# Tuning a nanobody against a helical site on a rubrerythrin domain protein

The most distinctive residue of this site was an aspartate, which hydrogen-bonded to a stretch of the starting nanobody's CDR3 backbone. It sat among helices in a rubrerythrin diiron-binding domain-containing protein from an unclassified Candidatus Omnitrophota bacterium. Nobody measured binding here: every structure and outcome came from a predictive model.

Target, possibly one domain of the full protein: MISKERLLAGLNESIYIEEGMITLYANFAKALLKETRDIEEKTKDKIIKLLSGLYRDSTRHKESIESLIKDITKSAINEY

Starting nanobody (125 residues): QVQLVETGGGLVQTGGSLRLSCKASGRTSDIYNVGWFRQAPGKERDFVAKILVLFGLTTYADSVKGRFTISRDNASNMVYLLMNNLKPEDTAVYYCAAGLDESFYLNGDKDMDYWGQGTQVTVSS

Predicted starting complex, target first:
């Protein structure tokens, strides 16, 4: 069992991590646009597809955690 | 299902400017890129510009680089094509198109999934 406060702290840390990953994926996609040598356009598109999927996954994860934080914050339950 | 509606076409003199707008509606959360294509009479539909929605990356046909700017307003699902320093060879029907695929560097019309009705741009000398 863990306390409500410790559970919420862990969930907030997970949001921070997801936000960092979203920023990383976006920055990598922008850097790829500037790099023109040694990478075919078809390969760049494959990388963009991967980064897009990762960005969307992290966004979904963040949204799910935010919803859970709201539910836990409103609950009268203090042990999980 | 996505619907695209272009506005802003018209008649303009050489050297002039025009801004086209594309409004997306329907299942817009699945749209990954939005582009502009143009078709002059008797010619194939040619790529003009594209923006990748998620990362805001843009690419342009060589013939319009430095003159045209594509941009997007996330809040309104509007995509714009600002066309400066227009030339008679820019005369065409301009189409907005949306893709469900993250194919940013591949710019063929077969790479797009939804198309608008087109708006006429006429550049007079």

Numbering runs sequentially along each chain, not by an antibody scheme. At the start, the backbone of binder residues Phe104, Tyr105 and Leu106 bonded to that aspartate, target Asp45. Binder Asp101 and Glu102 formed salt bridges with target Lys49 and Arg56, respectively. In CDR2, Phe55 lay against target Ala26, Ala29, Leu51, Ser52 and Tyr55, flanked by binder Leu54 and Leu57.

All substitutions were in the nanobody, and each mutant was compared with the parent sequence, meaning the best design up to that point.

## 1. Ser103→Ile

Ser103→Ile outperformed the starting design in silico. This CDR3 serine had only grazed target Asp45 and Lys49, and the isoleucine made just a light contact with Asp45. Nearby, binder Tyr105 gained a contact with target Leu32. A β-branched side chain restricts backbone motion, so it may have helped by steadying the loop. This mutant became the parent sequence.

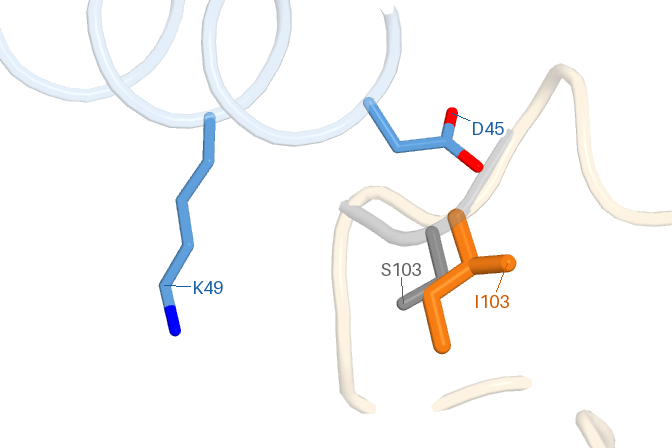
Ser103→Ile beside target Asp45 and Lys49, with the old side chain in gray, the new one in orange and target residues in blue. The close-ups each come from a single predicted structure, whose polar contacts are dashed; some don't hold up in repeat predictions, and the text doesn't count them.

## 2. Leu57→Ile/Tyr105→Phe

With Leu57→Ile/Tyr105→Phe, predicted binding was essentially unchanged. In CDR2, Ile57 kept the leucine's contact with target Lys30 but no longer reached Ala29. In CDR3, Phe105 lay where the tyrosine had, against target Leu32, Leu33, Glu41, Lys44, Asp45 and Ile48, while giving up a hydrogen bond to the Leu33 backbone. Binder Phe104 also lost touch with target Leu33.

Either both substitutions were harmless or their effects cancelled. Neither was kept.

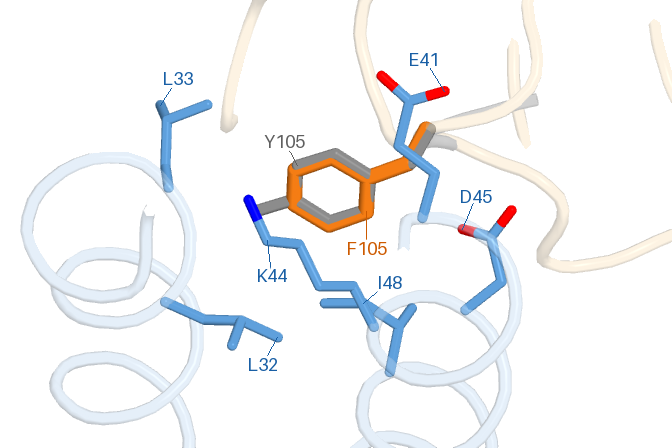
Tyr105→Phe among target Leu32, Leu33, Glu41, Lys44, Asp45 and Ile48.

## 3. Asp101→Glu/Phe104→Ile/Tyr105→Phe

The modelled interaction got stronger with Asp101→Glu/Phe104→Ile/Tyr105→Phe. Asp101 had been only marginally in contact with target Lys49 in the parent sequence, whereas the longer glutamate lay against it and formed a salt bridge. Ile104 gave up the phenylalanine's contact with target Leu33 but retained the backbone bond to Asp45. Phe105 again kept the tyrosine's neighbors without the bond to Leu33, and binder Ile103 settled against target Asp45.

The salt bridge was a plausible source of the gain, although the credit could not be divided among simultaneous changes. All three were carried forward.

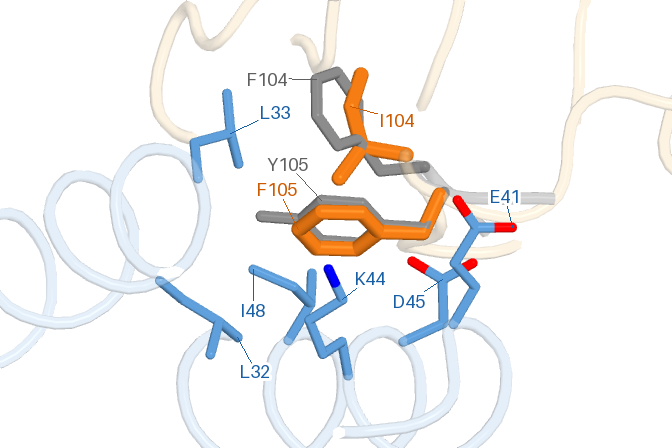
Tyr105→Phe and Phe104→Ile with target Leu32, Leu33, Glu41, Lys44, Asp45 and Ile48.

## 4. Leu106→Phe

Leu106→Phe ranked lower than the parent sequence. Both side chains rested against target Glu41 and Lys42, but the mutant lost the backbone hydrogen bond from position 106 to target Asp45. Next door, binder Phe105 lost its contacts with target Leu32 and Ile48.

The larger, more rigid ring probably shifted this part of CDR3, disturbing both the backbone bonding and its neighbor's fit. Leucine stayed.

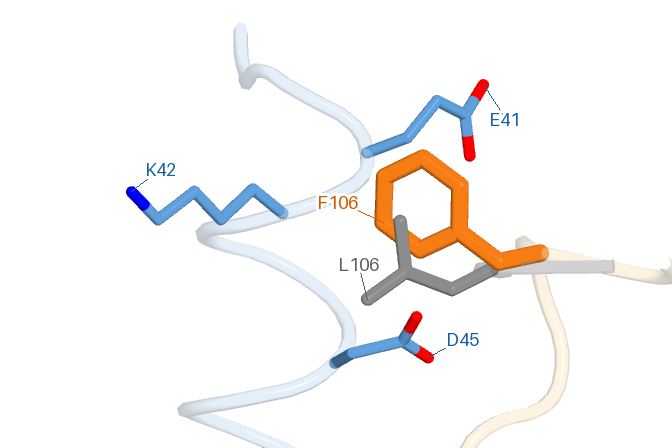
Leu106→Phe next to target Glu41, Lys42 and Asp45.

## 5. Phe55→Glu/Leu106→Met

Predicted binding was far weaker for Phe55→Glu/Leu106→Met. The model could not place this mutant reliably, so only the old contacts offered clues. Binder Phe55 had covered a largely nonpolar patch formed by target Ala26, Ala29, Leu51, Ser52 and Tyr55, where a carboxylate would be costly to strip of water.

Methionine was the milder change chemically, but it replaced a leucine whose backbone bonded to target Asp45, so it could not be cleared of blame. Both were discarded.

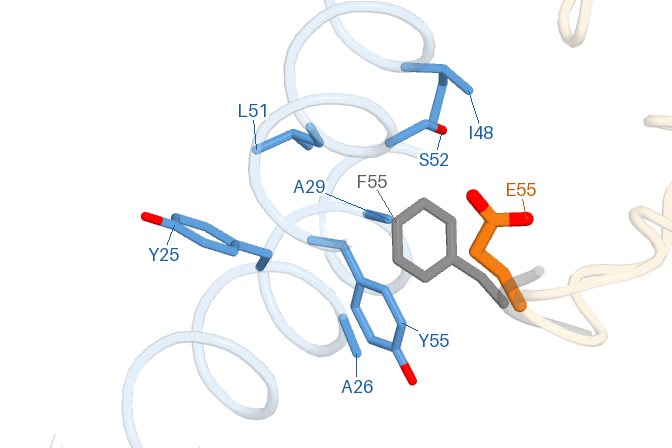
Phe55→Glu, laid onto the parent's pose, with target Tyr25, Ala26, Ala29, Ile48, Leu51, Ser52 and Tyr55.

## 6. Ile103→Gly/Phe105→Tyr

Ile103→Gly/Phe105→Tyr underperformed badly in silico, and no dependable binding mode emerged. In the parent sequence, Ile103 had leaned on target Asp45, while Phe105 lay among target Leu32, Leu33, Ile48 and their charged neighbors.

Glycine would remove that side-chain contact and loosen the backbone, which fitted the idea that isoleucine steadied the loop. Tyrosine had been accommodated at 105 earlier, but in a different CDR3, so it may also have contributed. The parent sequence was retained.

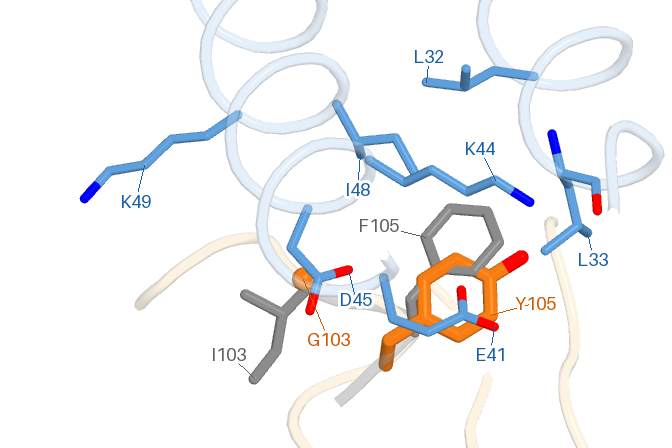
Phe105→Tyr and Ile103→Gly with target Leu32, Leu33, Glu41, Lys44, Asp45, Ile48 and Lys49.

## 7. Tyr32→Lys/Leu54→Gln/Phe55→Leu

Tyr32→Lys/Leu54→Gln/Phe55→Leu was expected to reduce affinity sharply. Its position on the target was too uncertain to read new contacts from. Previously, Tyr32 in CDR1 had touched target Arg56, and binder Leu54 had rested on target Ser52, Tyr55 and Arg56.

Each substitution had a possible cost. Lysine put a positive charge near the arginine, glutamine made a hydrophobic contact polar, and leucine offered less surface than Phe55 to the patch around target Ala26 and Ala29. None was kept.

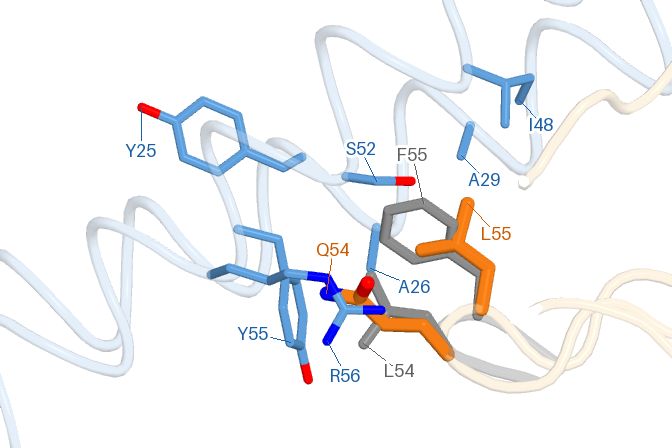
Phe55→Leu and Leu54→Gln, laid onto the parent's pose, with target Tyr25, Ala26, Ala29, Ile48, Ser52, Tyr55 and Arg56.

## 8. Glu101→Trp

On its own, Glu101→Trp made the modelled interaction much weaker. The glutamate had lain along target Lys49 and paired with its charge; with tryptophan, the model found no convincing arrangement of the complex.

An indole cannot form that salt bridge, and its bulk may also have crowded the loop. The result suggested that an acid suited this position much better than a large aromatic, and Glu101 remained.

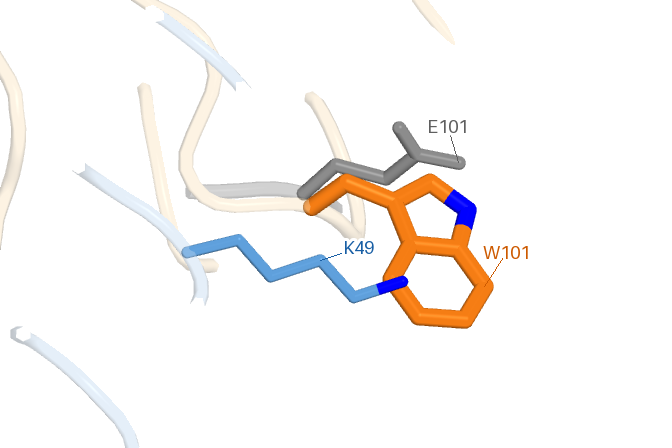
Glu101→Trp beside target Lys49.

## 9. Glu102→Asp/Lys110→Glu

Glu102→Asp/Lys110→Glu ranked higher than the parent sequence. Asp102 did what the glutamate had done, touching target Lys49 and Ser52 and forming a salt bridge with Arg56. Position 110, further along CDR3, had no consistent contact with the target before or after.

The contacts therefore did not explain the gain. The shorter acid may have made the same bridge with less loss of flexibility, or the charge reversal at 110 may have suited a site rich in basic residues. Both substitutions entered the parent sequence.

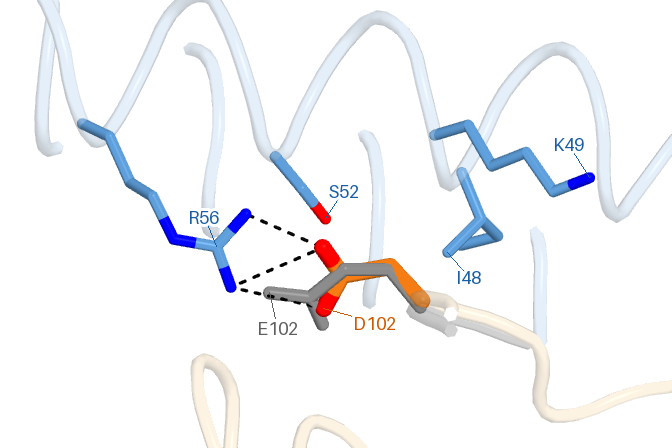
Glu102→Asp with target Ile48, Lys49, Ser52 and Arg56.

## 10. Asp102→Glu/Phe105→Tyr

For Asp102→Glu/Phe105→Tyr, predicted binding was much weaker. Glu102 kept the bridge to target Arg56 and even added a hydrogen bond to Ser52. Tyr105, however, lacked the phenylalanine's contacts with target Leu32 and Ile48. Binder Ile104 also came away from target Ile48, and binder Leu106 from target Glu41.

The losses clustered around position 105, hinting that the extra hydroxyl kept this version of the loop from seating fully. That remained an inference, since position 102 changed too. Neither reversion was adopted.

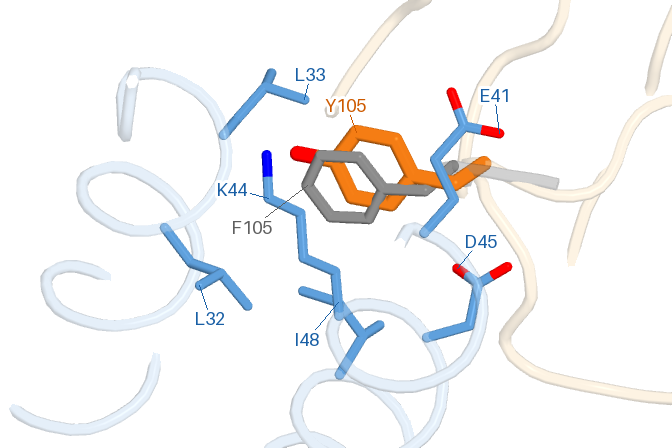
Phe105→Tyr among target Leu32, Leu33, Glu41, Lys44, Asp45 and Ile48.

## 11. Tyr32→Gly/Leu54→Ile

Tyr32→Gly/Leu54→Ile was expected to enhance affinity. Glycine gave up the CDR1 contact with target Arg56, while Ile54 touched target Ser52, Tyr55 and Arg56 just as leucine had. Elsewhere, binder Thr59 gained a contact with target Leu33. Target Lys49 now lay against binder Ile103 and less closely against Glu101 and Asp102, although its salt bridge with Glu101 survived.

These shifts suggested a small reseating of the nanobody, which either substitution could have caused. The tyrosine was evidently dispensable in this combination, and both changes were carried forward.

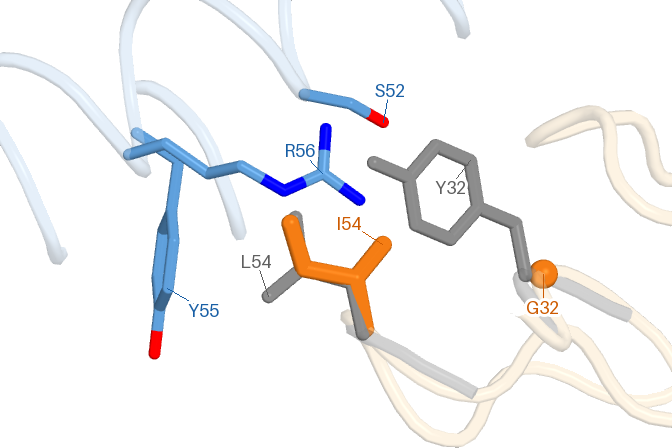
Leu54→Ile and Tyr32→Gly with target Ser52, Tyr55 and Arg56.

## 12. Leu52→Met/Glu101→Ile/Ile104→Lys

Leu52→Met/Glu101→Ile/Ile104→Lys ranked far lower, and the model could not settle on how it docked. Binder Leu52 in CDR2 had only brushed target Ile48, but Glu101 had supplied the salt bridge to target Lys49. Ile104 had rested on target Ile48 while its backbone bonded to Asp45.

Losing the acid at 101 echoed the tryptophan mutant, and Lys104 brought a charge to a hydrophobic contact. Either could have accounted for the drop, and the methionine's effect was unknown. The parent sequence stood.

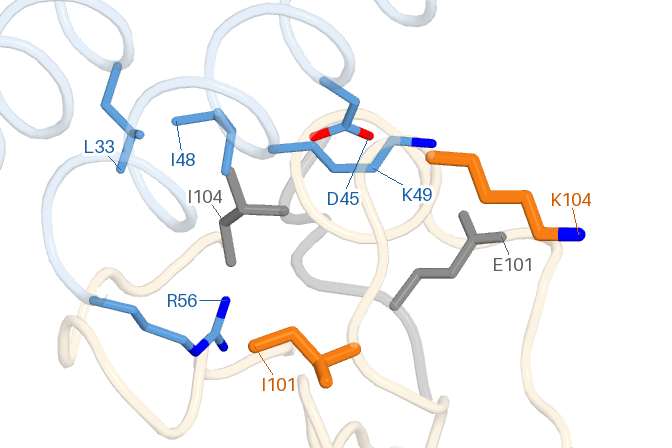
Glu101→Ile and Ile104→Lys, laid onto the parent's pose, with target Leu33, Asp45, Ile48, Lys49 and Arg56.

## 13. Phe55→Ile/Ile104→Glu

The modelled interaction weakened greatly with Phe55→Ile/Ile104→Glu, which gave no trustworthy complex. Binder Phe55 had by now added target Tyr25 to its contacts, and a smaller, branched isoleucine would probably have covered that patch poorly.

Glu104 would have placed a negative charge near target Ile48 and the already acidic Asp45, where repulsion might disturb the backbone bonding. The two effects could not be separated, and both substitutions were dropped.

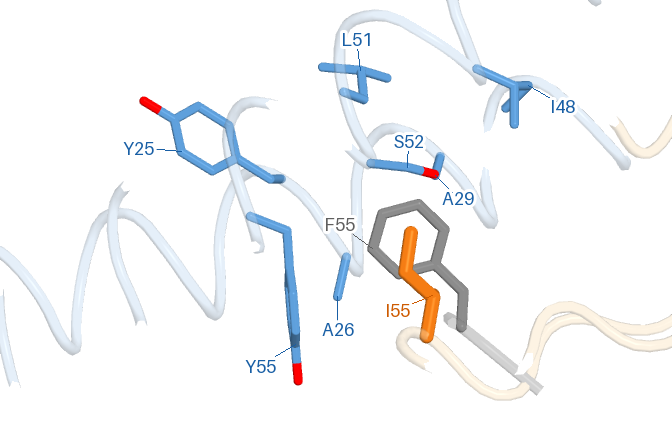
Phe55→Ile with target Tyr25, Ala26, Ala29, Ile48, Leu51, Ser52 and Tyr55.

## 14. Ile31→Val/Asp111→Tyr

Ile31→Val/Asp111→Tyr performed about as well as the parent sequence in silico. Neither position 31 in CDR1 nor 111 in CDR3 made lasting contact with the target, before or after. Target Lys49 moved into closer contact with binder Glu101 and away from Ile103, an exchange with no apparent net effect. The substitutions were not kept.

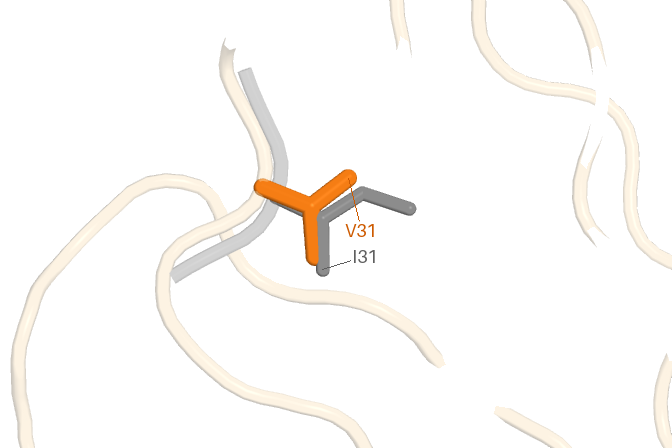
Ile31→Val, with no target residue close enough to be drawn.

## 15. Val34→Leu/Gly56→Asp/Asp111→Tyr

Val34→Leu/Gly56→Asp/Asp111→Tyr left predicted binding about where it was. These positions, in CDR1, CDR2 and CDR3 respectively, had no regular target partner in either design, and binder Glu101 again lay closer against target Lys49.

Even a new charge at binder position 56, directly beside Phe55, was tolerated in this combination, presumably because it stayed out of the interface. The parent sequence did not change.

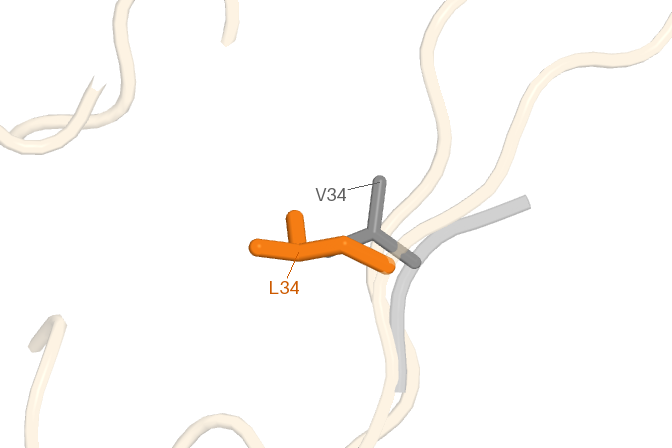
Val34→Leu, with no target residue near enough to show.

## 16. Ile31→Val

Ile31→Val alone ranked level with the parent sequence. Neither side chain engaged the target consistently, so removing a methyl group had little to act on. This also suggested that Asp111→Tyr had been roughly neutral when paired with it in mutant 14. Isoleucine was retained.

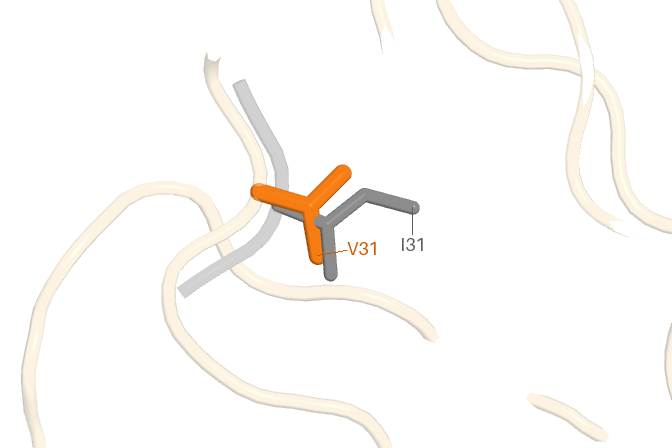
Ile31→Val in close-up, with no target residue within drawing range.

## 17. Phe55→Trp/Ile104→Leu

Phe55→Trp/Ile104→Leu underperformed in silico. Trp55 touched the same target residues as phenylalanine and added a hydrogen bond to Ser52. Leu104 kept the backbone bond to target Asp45 but contacted Leu33 instead of Ile48. Meanwhile, binder Thr59 lost target Leu33, and binder Phe105 lost target Ile48.

The new hydrogen bond apparently did not make up for the poorer hydrophobic fit, which either the larger ring or the different branching could have caused. Neither substitution was adopted.

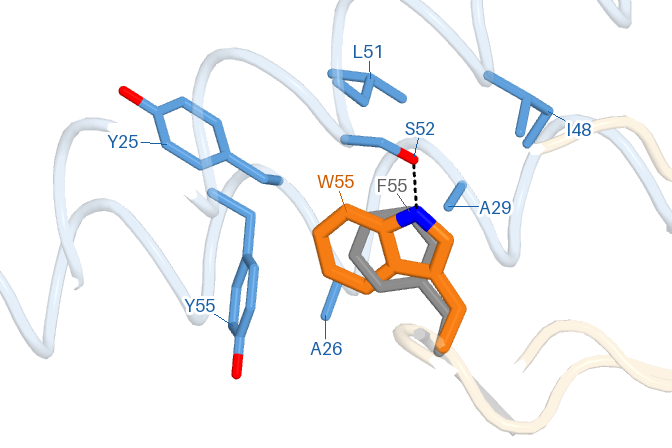
Phe55→Trp with target Tyr25, Ala26, Ala29, Ile48, Leu51, Ser52 and Tyr55.

## The final design and what the target wants

The best design was mutant 11, which carried Tyr32→Gly/Leu54→Ile/Asp101→Glu/Glu102→Asp/Ser103→Ile/Phe104→Ile/Tyr105→Phe/Lys110→Glu relative to the start. It ranked far higher than the starting nanobody, although its predicted interface was only moderately confident.

Final sequence: QVQLVETGGGLVQTGGSLRLSCKASGRTSDIGNVGWFRQAPGKERDFVAKILVIFGLTTYADSVKGRFTISRDNASNMVYLLMNNLKPEDTAVYYCAAGLEDIIFLNGDEDMDYWGQGTQVTVSS

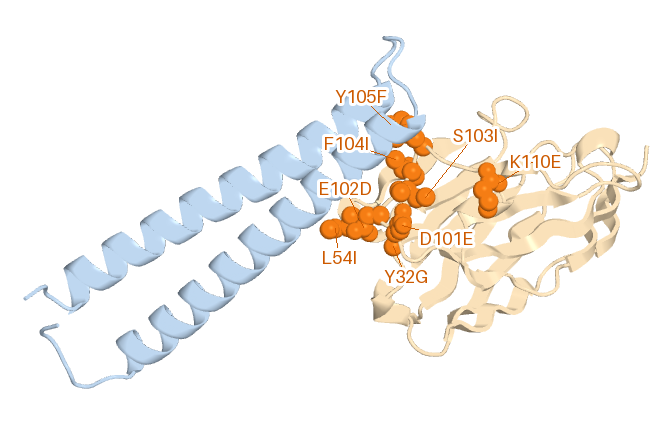
The whole final complex, with the target in pale blue, the binder in pale orange and the side chains that differ from the start as orange spheres.

The predictions favored a CDR3 that presented the backbone of residues 104 to 106 to target Asp45, supported by hydrophobic side chains. Ile103 lay over target Asp45 and Lys49, Ile104 against Ile48, Phe105 against Leu32, Leu33 and Ile48, and Leu106 beside Glu41 and Lys42. They also favored acids facing the target's basic residues, with Glu101 for Lys49 and Asp102 for Arg56.

In CDR2, the preferred arrangement was Phe55 on the patch around target Ala26, Ala29 and Leu51. Aliphatic residues flanked it at binder positions 54 and 57, and Thr59 reached target Leu33. Every mutant that replaced Phe55 ranked lower, though each carried other substitutions too.

The clearest things to avoid, each tested alone, were tryptophan at binder position 101 and phenylalanine at 106. Combined mutants also argued against charges at 55 or 104, glycine at 103, and a return to tyrosine at 105. Changes at 31, 34, 56 and 111 made little predicted difference, and added hydrogen bonds did not rescue mutants that lost hydrophobic contact with target Ile48.